Designing a minibinder against a DUF1854 domain-containing protein

The target is a DUF1854 domain-containing protein, and the sequence used here may be one domain of it.

Target sequence: MKFEKVFNNKKYIRKIEGMGEGLVLFEISAADKRIGQNYHLFYEDKRKPPLDIAINPEDGMIEYISYFVQDEMINNISDIPAIINEGIGISISNENFNENSMNVTVDGRFKFWKLENAILILKDDIKERVLNAYRINDFNNLLFLGDDFVGIELKNLNQEEMIEIMNSKCLL
Starting binder, a 74-residue minibinder: DDIFDALAVKIFRLIRRFKRNDFDREDKEAMKELMALFNKLKKSKNKDDNQRLVKELKRRMKRMERRFERERRR

This is the structural model for those sequences.
């Protein structure tokens, strides 16, 4: 999927909502919600809820990310790749989508790490030791290996968010 | 089990279908309720509760599909 490097000042809202034992909804959404259909990139596994990345077709920016997280293990912190923060955002080129191809579905499973004030969500087949982070906003990054999306970094979790995750017992 | 896998596939397809038609508040709440109910079914240890939960899941999935058809006609 083609991405373009951009400076992004859009405001985003993050919501982490417990939904019963072992289930949490992670959501990042544009504060100024658009009307109309979005492009969608779905990462799915038969046994797991899909990761949904919705893209604003007018400017290629993230409109929302929605991920129901159910019964995941926390992985060993020693396995985390180094993350280079590029300090800029990305947009998705209109060339990736058209009226007949508004959705892309990719097979994908994710591993989870819980850091002091962050959650790292990374595709389970990544062997590389260095990844690049591109900005959604001050609290959220997309992770890339070259031009390939490989994960999400939820940064600067506040106390309410950390308590919600802990009470859900979905990341053990 | 095979019934849980079959339900998971249908529920996740339905979630993607409604995500494509975008975020009205009512649709978002319906998806959250469906996922919570599915999660409850996966954790249930009681066969009578399982049958009740499967019926409720199927009923809610049909309700969401009917809502999608009404939105499409607008």
């Amino acid at each position: 999927m083609k991405f373009e490097k951009v400076f992004n000042n859009k405001k985003y809202i993050r919501k982490i909502e417990g939904m019963g034992e072992g289930l949490v909804l992670f959501e990042i959404s544009a504060a100024d919600k658009r009307i109309g259909q979005n492009y969608h990139l779905f990462y799915e596994d038969k046994r797991k809820p899909p990761l949904d990345i919705a893209i604003n077709p007018e400017d290629g920016m993230i409109e929302y990310i929605s991920y129901f997280v159910q019964d995941e293990m926390i992985n060993n912190i020693s396995d985390i790749p180094a993350i280079i923060n590029e300090g800029i955002g990305i947009s998705i080129s209109n060339e990736n989508f058209n009226e007949n191809s508004m959705n892309v579905t990719v097979d994908g499973r994710f591993k989870f790490w819980k850091l002091e004030n962050a959650i790292l969500i990374l595709k389970d087949d990544i062997k590389e030791r260095v990844l690049n982070a591109y900005r959604i906003n001050d609290f959220n990054n997309l992770l890339f290996l070259g031009d390939d999306f490989v994960g999400i970094e939820l940064k600067n979790l506040n106390q309410e968010e950390m308590i919600e995750i802990m009470n859900s017992k979905c990341l053990l | 089990d095979d019934i849980f896998d079959a339900l998971a596939v249908k529920i996740f397809r339905l979630i993607r279908r409604f995500k494509r038609n975008d975020f009205d508040r009512e649709d978002k709440e319906a998806m959250k309720e469906l996922m919570a109910l599915f999660n409850k079914l996966k954790k249930s240890k009681n066969k009578d509760d399982n049958q009740r939960l499967v019926k409720e899941l199927k009923r809610r999935m049909k309700r969401m599909e009917r809502r999608f058809e009404r939105e499409r006609r607008r």

The structures and the verdicts on binding below are all computed predictions of interface quality; no experiment stands behind them.

1. Carrying Phe12Tyr and Asn39Ala, the binder is predicted to bind better than the parent, here the starting design. Residue 12 sits on the binder's helix 1, where Phe12 packs against the target's Lys46, Arg47, Lys48, Pro49 and Pro50. Tyr12 keeps all of these but Lys46. On helix 2, Asn39 packs on the target's Leu23 and hydrogen-bonds to Gln70 and to the backbone of Glu21; Ala39 keeps only the Leu23 contact. Nearby, the binder's Lys43 gains a hydrogen bond to the Glu21 backbone. A plausible reading is that tyrosine preserves the aromatic surface while small, apolar alanine suits Leu23, but the two mutations are not separated. Both carry forward into the new parent.

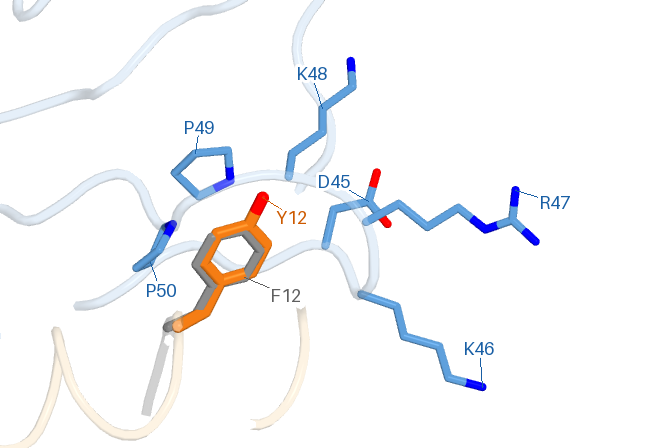
Close-up of Phe12Tyr, with the old side chain in gray, the new one in orange and the target's Asp45, Lys46, Arg47, Lys48, Pro49 and Pro50 in blue. These views use one predicted model apiece and draw its polar contacts as dashes; the text counts only contacts that most of the models share.

2. Our model suggests that Arg16Leu together with Lys32Leu severely hinders recognition of the target. In the parent, Arg16 on helix 1 packs on the target's Phe42 and Pro50 and forms a salt bridge with Glu44. Lys32 on helix 2 pairs with the target's Glu17 and packs on Met19, although the target's Lys15 is a like charge close by. With both leucines in place, the model cannot settle on a reliable binding arrangement, so there are no new contacts to read. Leucine can still pack on greasy neighbors but cannot pair with an acid, which probably matters here. The parent stays as it was.

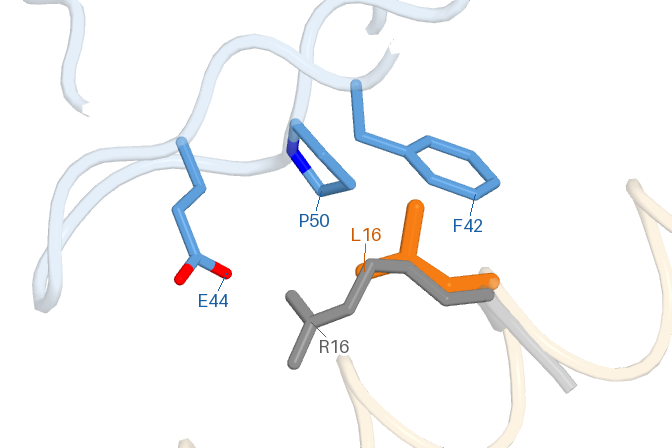
Close-up of Arg16Leu, the variant laid onto the earlier design's pose, with the target's Phe42, Glu44 and Pro50.

3. Our model estimated that Lys19Gln with Arg20Gly diminished binding, by a plain margin. Both residues lie near the end of helix 1. Lys19 packs on the target's Phe42 and Asp52, its side chain hydrogen-bonds to Ser66, and its backbone hydrogen-bonds to His40. Gln19 keeps Asp52 and Ser66 and adds Tyr64, but gives up Phe42 and His40. Arg20 packs on Phe42 and Asn103, whereas Gly20 only grazes the target's Glu27 and Tyr64. On helix 2, Met35, Ala39 and Lys43 each lose a packing contact too. The likely cost is the cover over Phe42, which both original side chains provide and neither replacement does. The parent is kept.

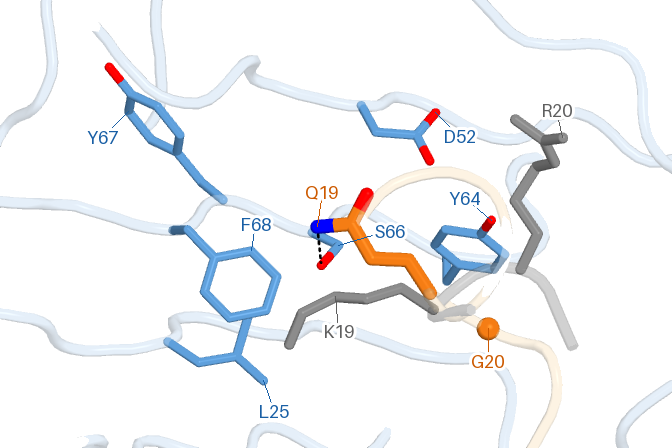
Close-up of Lys19Gln and Arg20Gly, the old binder laid onto the new pose, with the target's Leu25, Asp52, Tyr64, Ser66, Tyr67 and Phe68.

4. Variant Arg16Met plus Lys43Gln, scored against the target: a large predicted loss in affinity. Arg16 again gives up its salt bridge with the target's Glu44. On helix 2, Lys43 forms a salt bridge with the target's Asp71, packs on Glu21 and hydrogen-bonds to that residue's backbone. For the double mutant no trustworthy pose emerges, so the fate of these contacts is unknown. Both changes swap a positive charge for a neutral side chain beside a target acid, which may explain the loss, though not which mutation weighs more. Neither is carried forward.

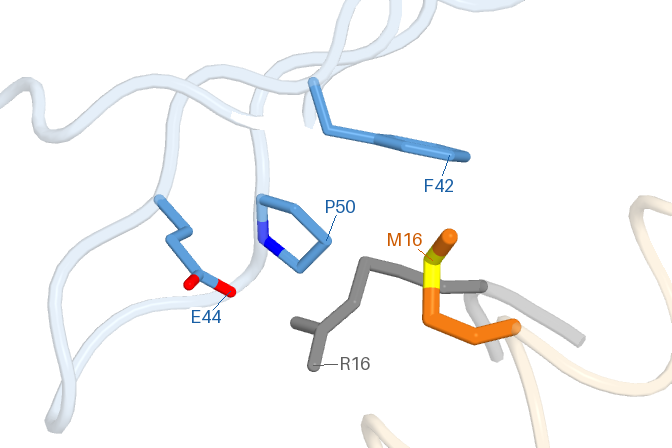
Close-up of Arg16Met, the variant laid onto the earlier design's pose, with the target's Phe42, Glu44 and Pro50.

5. Adding Lys43His to the binder should make binding tighter, according to the prediction. This mutation comes alone, so the gain belongs to it. His43 still packs on the target's Glu21 and hydrogen-bonds to its backbone, and it exchanges the salt bridge with Asp71 for a hydrogen bond. Elsewhere, the binder's Asp5 gains packing on the target's Arg47, Asp22 gains a hydrogen bond to Asn38 and Lys32 regains packing on Leu25, while Lys40 drops its contact with Glu21. Histidine is polar enough to keep the local bonds, but the contacts do not show clearly why it should beat lysine. His43 joins the parent.

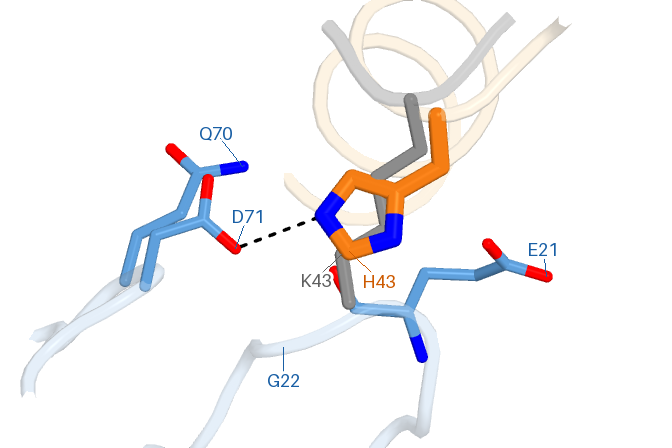
Close-up of Lys43His, with the target's Glu21, Gly22, Gln70 and Asp71.

6. Carrying Arg16Lys and Lys40Arg, the binder is predicted to bind better than the parent. Arg16 packs on the target's Phe42, Glu44 and Pro50 and holds its salt bridge with Glu44. Lys16 keeps that salt bridge, stays on Phe42 and Glu44, and trades Pro50 for packing and a hydrogen bond at Thr105. Residue 40, on helix 2, lies at the fringe of the interface, only brushing the target's Glu21 before and after. The positive charge at 16 survives, and the added bond to Thr105 may help, though the pair was tested only together. Both mutations enter the parent.

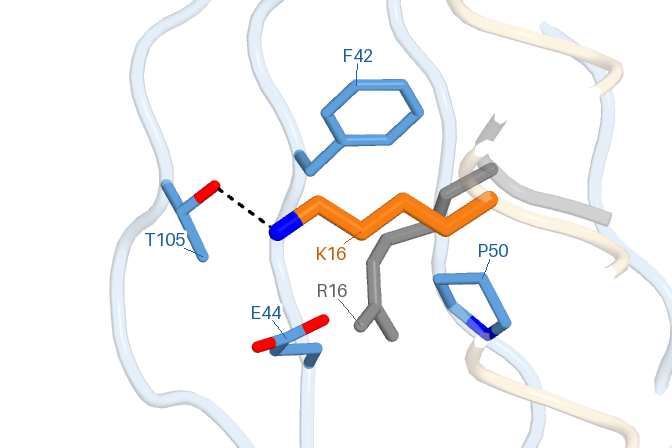
Close-up of Arg16Lys, with the target's Phe42, Glu44, Pro50 and Thr105.

7. Our model suggests that Ala8Arg with Met64Leu badly hinders recognition of the target. Ala8, on helix 1, has only a slight contact with the target's Lys46. Arg8 forms a salt bridge with Glu17 and packs on Met19, with the like charge of Lys15 nearby, but it does so in a different overall pose. Met64, on helix 3, has no lasting contact with the target, and neither does Leu64. A new salt bridge is evidently not enough to make up for the changed pose; a long, charged side chain may simply not suit the place of a tiny one. The parent remains.

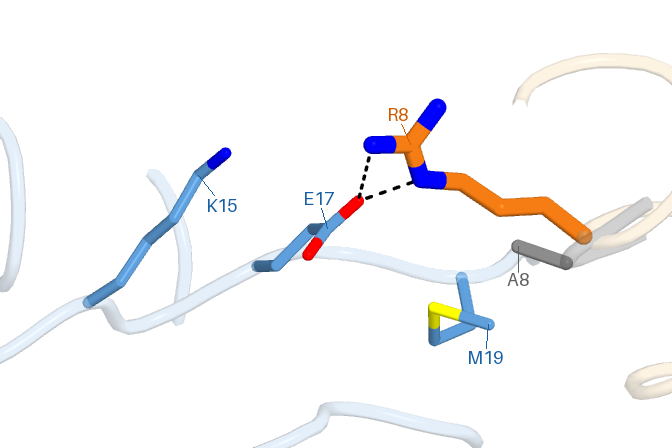
Close-up of Ala8Arg, the old binder laid onto the new pose, with the target's Lys15, Glu17 and Met19.

8. Our model estimated that Ala8Arg with Lys19His diminished binding, and by a large margin. This time Arg8 only skims the target's Gln70 and Asp71. In the parent, Lys19 packs on Phe42 and Asp52, its side chain hydrogen-bonds to the backbone of Pro50 and Ser66, and its own backbone bonds to His40. His19 packs more widely, on Phe42, Pro50, Asp52, Ser66 and Phe68, and hydrogen-bonds to Asp52, but those earlier hydrogen bonds disappear. The binder's Asp5 also loses its salt bridge with the target's Arg47. Shorter histidine may be a poor stand-in for lysine's reach, yet Arg8 could equally be to blame. The parent is unchanged.

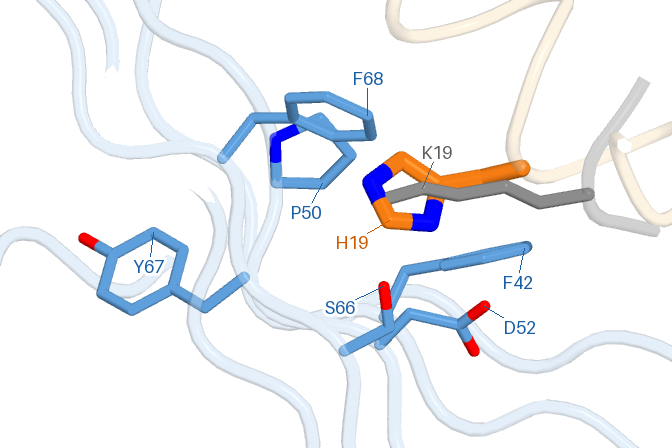
Close-up of Lys19His, with the target's Phe42, Pro50, Asp52, Ser66, Tyr67 and Phe68.

9. Variant Asp27Ser, scored against the target: essentially no predicted change in affinity. Residue 27 is on helix 2, and neither the aspartate nor the serine makes a steady contact with the target. Swapping a charged side chain for a small polar one therefore probably leaves the interface alone. With nothing gained, the parent keeps Asp27.

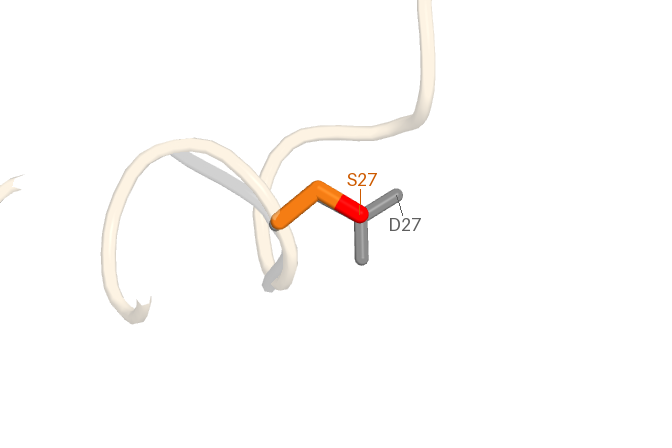
Close-up of Asp27Ser, with no target residue near enough to be drawn.

10. Adding Arg20Gly and Asn21Glu to the binder should make binding much weaker, by the model's estimate. Arg20 packs on the target's Phe42 and Asn103, and its neighbor Asn21 lightly touches Gln37. The double mutant yields no dependable pose, so the new contacts cannot be described. Glycine has no side chain to lay over Phe42, a likely part of the problem, but the share due to Glu21 cannot be told. Both mutations are dropped.

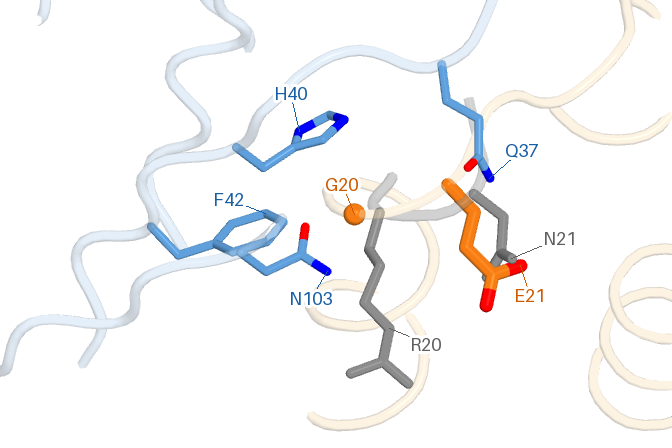
Close-up of Arg20Gly and Asn21Glu, the variant laid onto the earlier design's pose, with the target's Gln37, His40, Phe42 and Asn103.

11. Carrying Asp22Leu and Ala39His, the binder is predicted to bind far worse than the parent. Asp22 sits in the loop after helix 1, packing on the target's Gln37, Asn38 and His40. Its side chain hydrogen-bonds to Asn38, including that residue's backbone, and to His40 and Tyr64. Ala39 packs on Glu21 and Leu23. The model finds no convincing placement for the variant. Leucine's side chain cannot hydrogen-bond, so it would forfeit the whole polar network, while histidine is bulkier than the alanine it replaces. Either could contribute, and the parent stands.

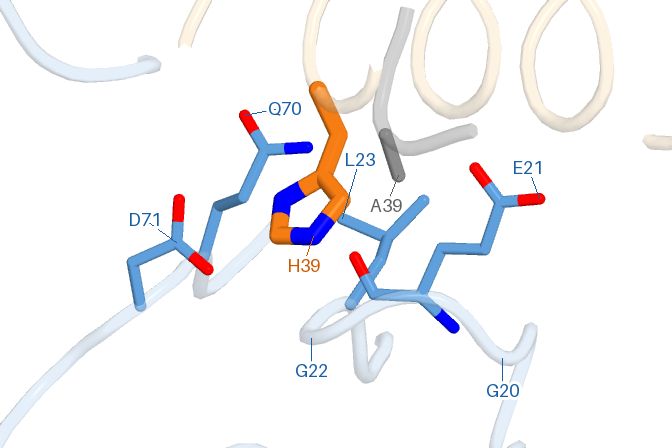
Close-up of Ala39His, with the target's Gly20, Glu21, Gly22, Leu23, Gln70 and Asp71.

12. Our model suggests that Tyr12His together with Arg20His strongly hinders recognition of the target. In the parent, Tyr12 packs on Arg47, Lys48 and Pro49 and hydrogen-bonds to Gln70. His12 holds Lys48 and Pro49, adds Pro50 and bonds to the Lys48 backbone, but loses Arg47 and Gln70. His20 keeps none of Arg20's steady contacts with Phe42 and Asn103. The pose shifts, and the binder's Lys16 and Asp22 lose contacts with Glu44 and Asn38 respectively. Histidine's smaller ring may cover less than tyrosine's, but the effects of the two positions are mixed. The parent is retained.

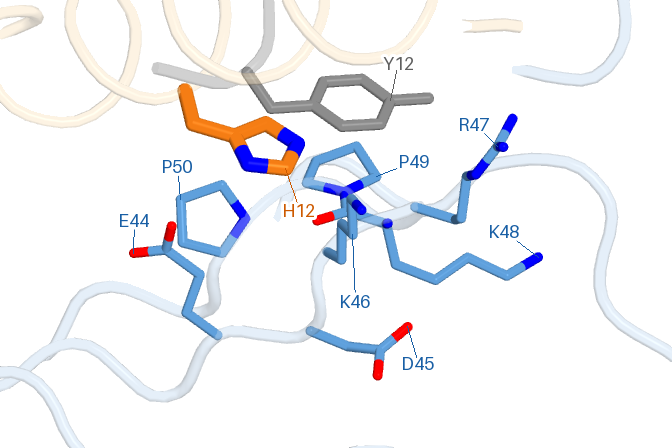
Close-up of Tyr12His, with the target's Glu44, Asp45, Lys46, Arg47, Lys48, Pro49 and Pro50.

13. Our model estimated that Tyr12Gly with Phe38Lys greatly diminished binding. Gly12 leaves only a faint contact with the target's Pro50 where Tyr12 had packed on Arg47, Lys48 and Pro49 and bonded to Gln70. On helix 2, Phe38 scarcely meets Gln70, while Lys38 hydrogen-bonds to it. One gained bond does not offset the overall loss, and the missing aromatic ring is the likelier cause, though the pair leaves this unproven. The parent goes on unaltered.

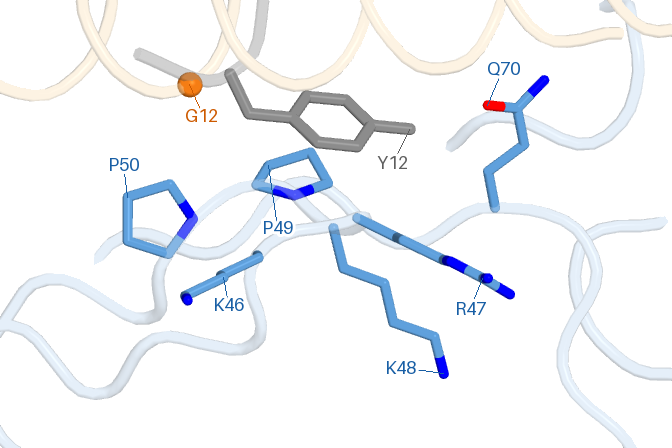
Close-up of Tyr12Gly, with the target's Lys46, Arg47, Lys48, Pro49, Pro50 and Gln70.

14. Variant Val9Arg with Arg20Tyr, scored against the target: a plain predicted loss in affinity. Val9, on helix 1, packs on the target's Lys46; Arg9 has only a marginal contact there, perhaps because the two positive charges repel. Tyr20 leaves Phe42 and Asn103 for Leu25, Ser66 and Phe68, and its backbone hydrogen-bonds to Tyr64. Next to it, Lys19 loses its packing on Phe42 and Asp52 and its backbone bond to His40. The new aromatic contacts thus come with losses alongside. The parent keeps both original residues.

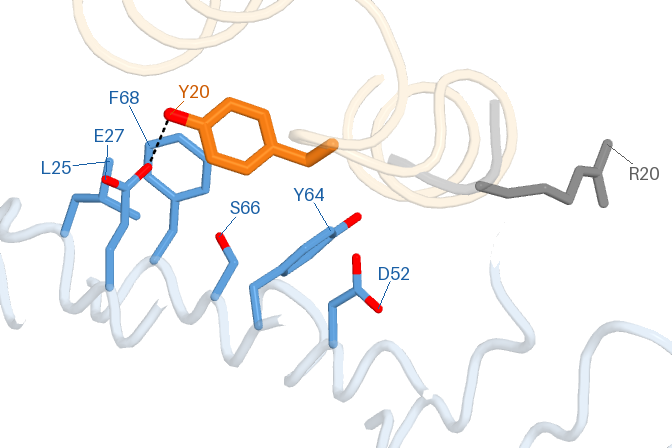
Close-up of Arg20Tyr, the old binder laid onto the new pose, with the target's Leu25, Glu27, Asp52, Tyr64, Ser66 and Phe68.

15. Adding Ala8Arg alone to the binder should make binding much weaker, the model predicts. Arg8 forms a salt bridge with the target's Glu17, again in a different pose from the parent's. With no second mutation present, the loss is Ala8Arg's own, so this change is enough to account for a large drop in the two earlier pairs that contained it. Size and charge together probably make arginine unsuitable here. The parent stays as it is.

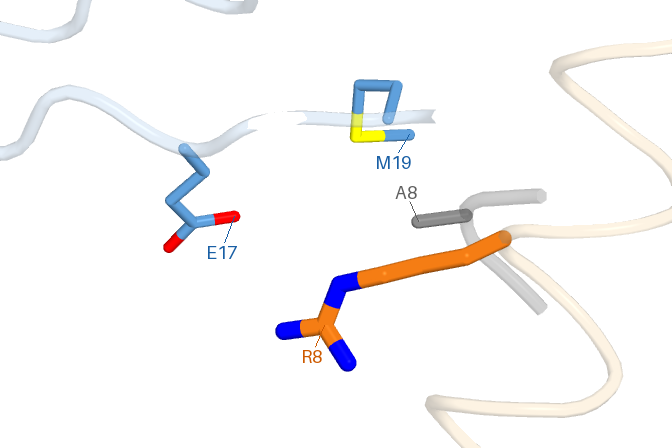
Close-up of Ala8Arg, the old binder laid onto the new pose, with the target's Glu17 and Met19.

The best design overall is therefore the parent set in step 6, which carries Phe12Tyr, Arg16Lys, Asn39Ala, Lys40Arg and Lys43His. It is predicted to bind far better than the starting design.

Final binder sequence: DDIFDALAVKIYRLIKRFKRNDFDREDKEAMKELMALFARLKHSKNKDDNQRLVKELKRRMKRMERRFERERRR

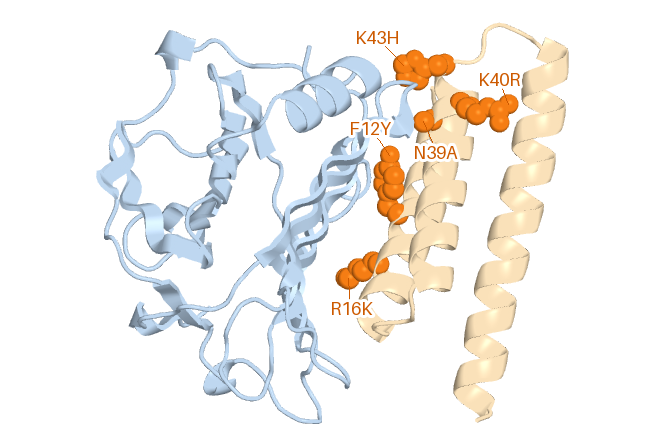
The whole final complex, with the target in pale blue, the binder in pale orange and the side chains that differ from the start as orange spheres.

What this target wants from a binder, as far as the predictions go, is a helix 1 that joins positive charge to an aromatic patch. Position 16 favors lysine or arginine facing the target's Glu44; leucine and methionine appear only in failing pairs. Position 12 favors tyrosine over Arg47, Lys48 and Pro49, with histidine and glycine both found in much weaker pairs. Lys19 and Arg20 cover Phe42, and every pair that replaced either one scored worse, though none isolates the cause. Position 8 is the clearest warning: keep it small, since arginine alone is predicted to be very costly.

In the loop, Asp22 supplies hydrogen bonds around Asn38, His40 and Tyr64, and an apolar replacement looks risky. On helix 2, position 43 favors histidine, able to bond with Glu21 and Asp71; that gain was seen in isolation. Small Ala39 fits against Leu23, Lys32 pairs with Glu17, and Met31 and Met35 pack on Phe68, although the methionines were never varied. Position 27 appears free to change. Above all, the predictions favor keeping charges matched to the target's acids, and they caution that a new contact is worth little if it comes with a different pose.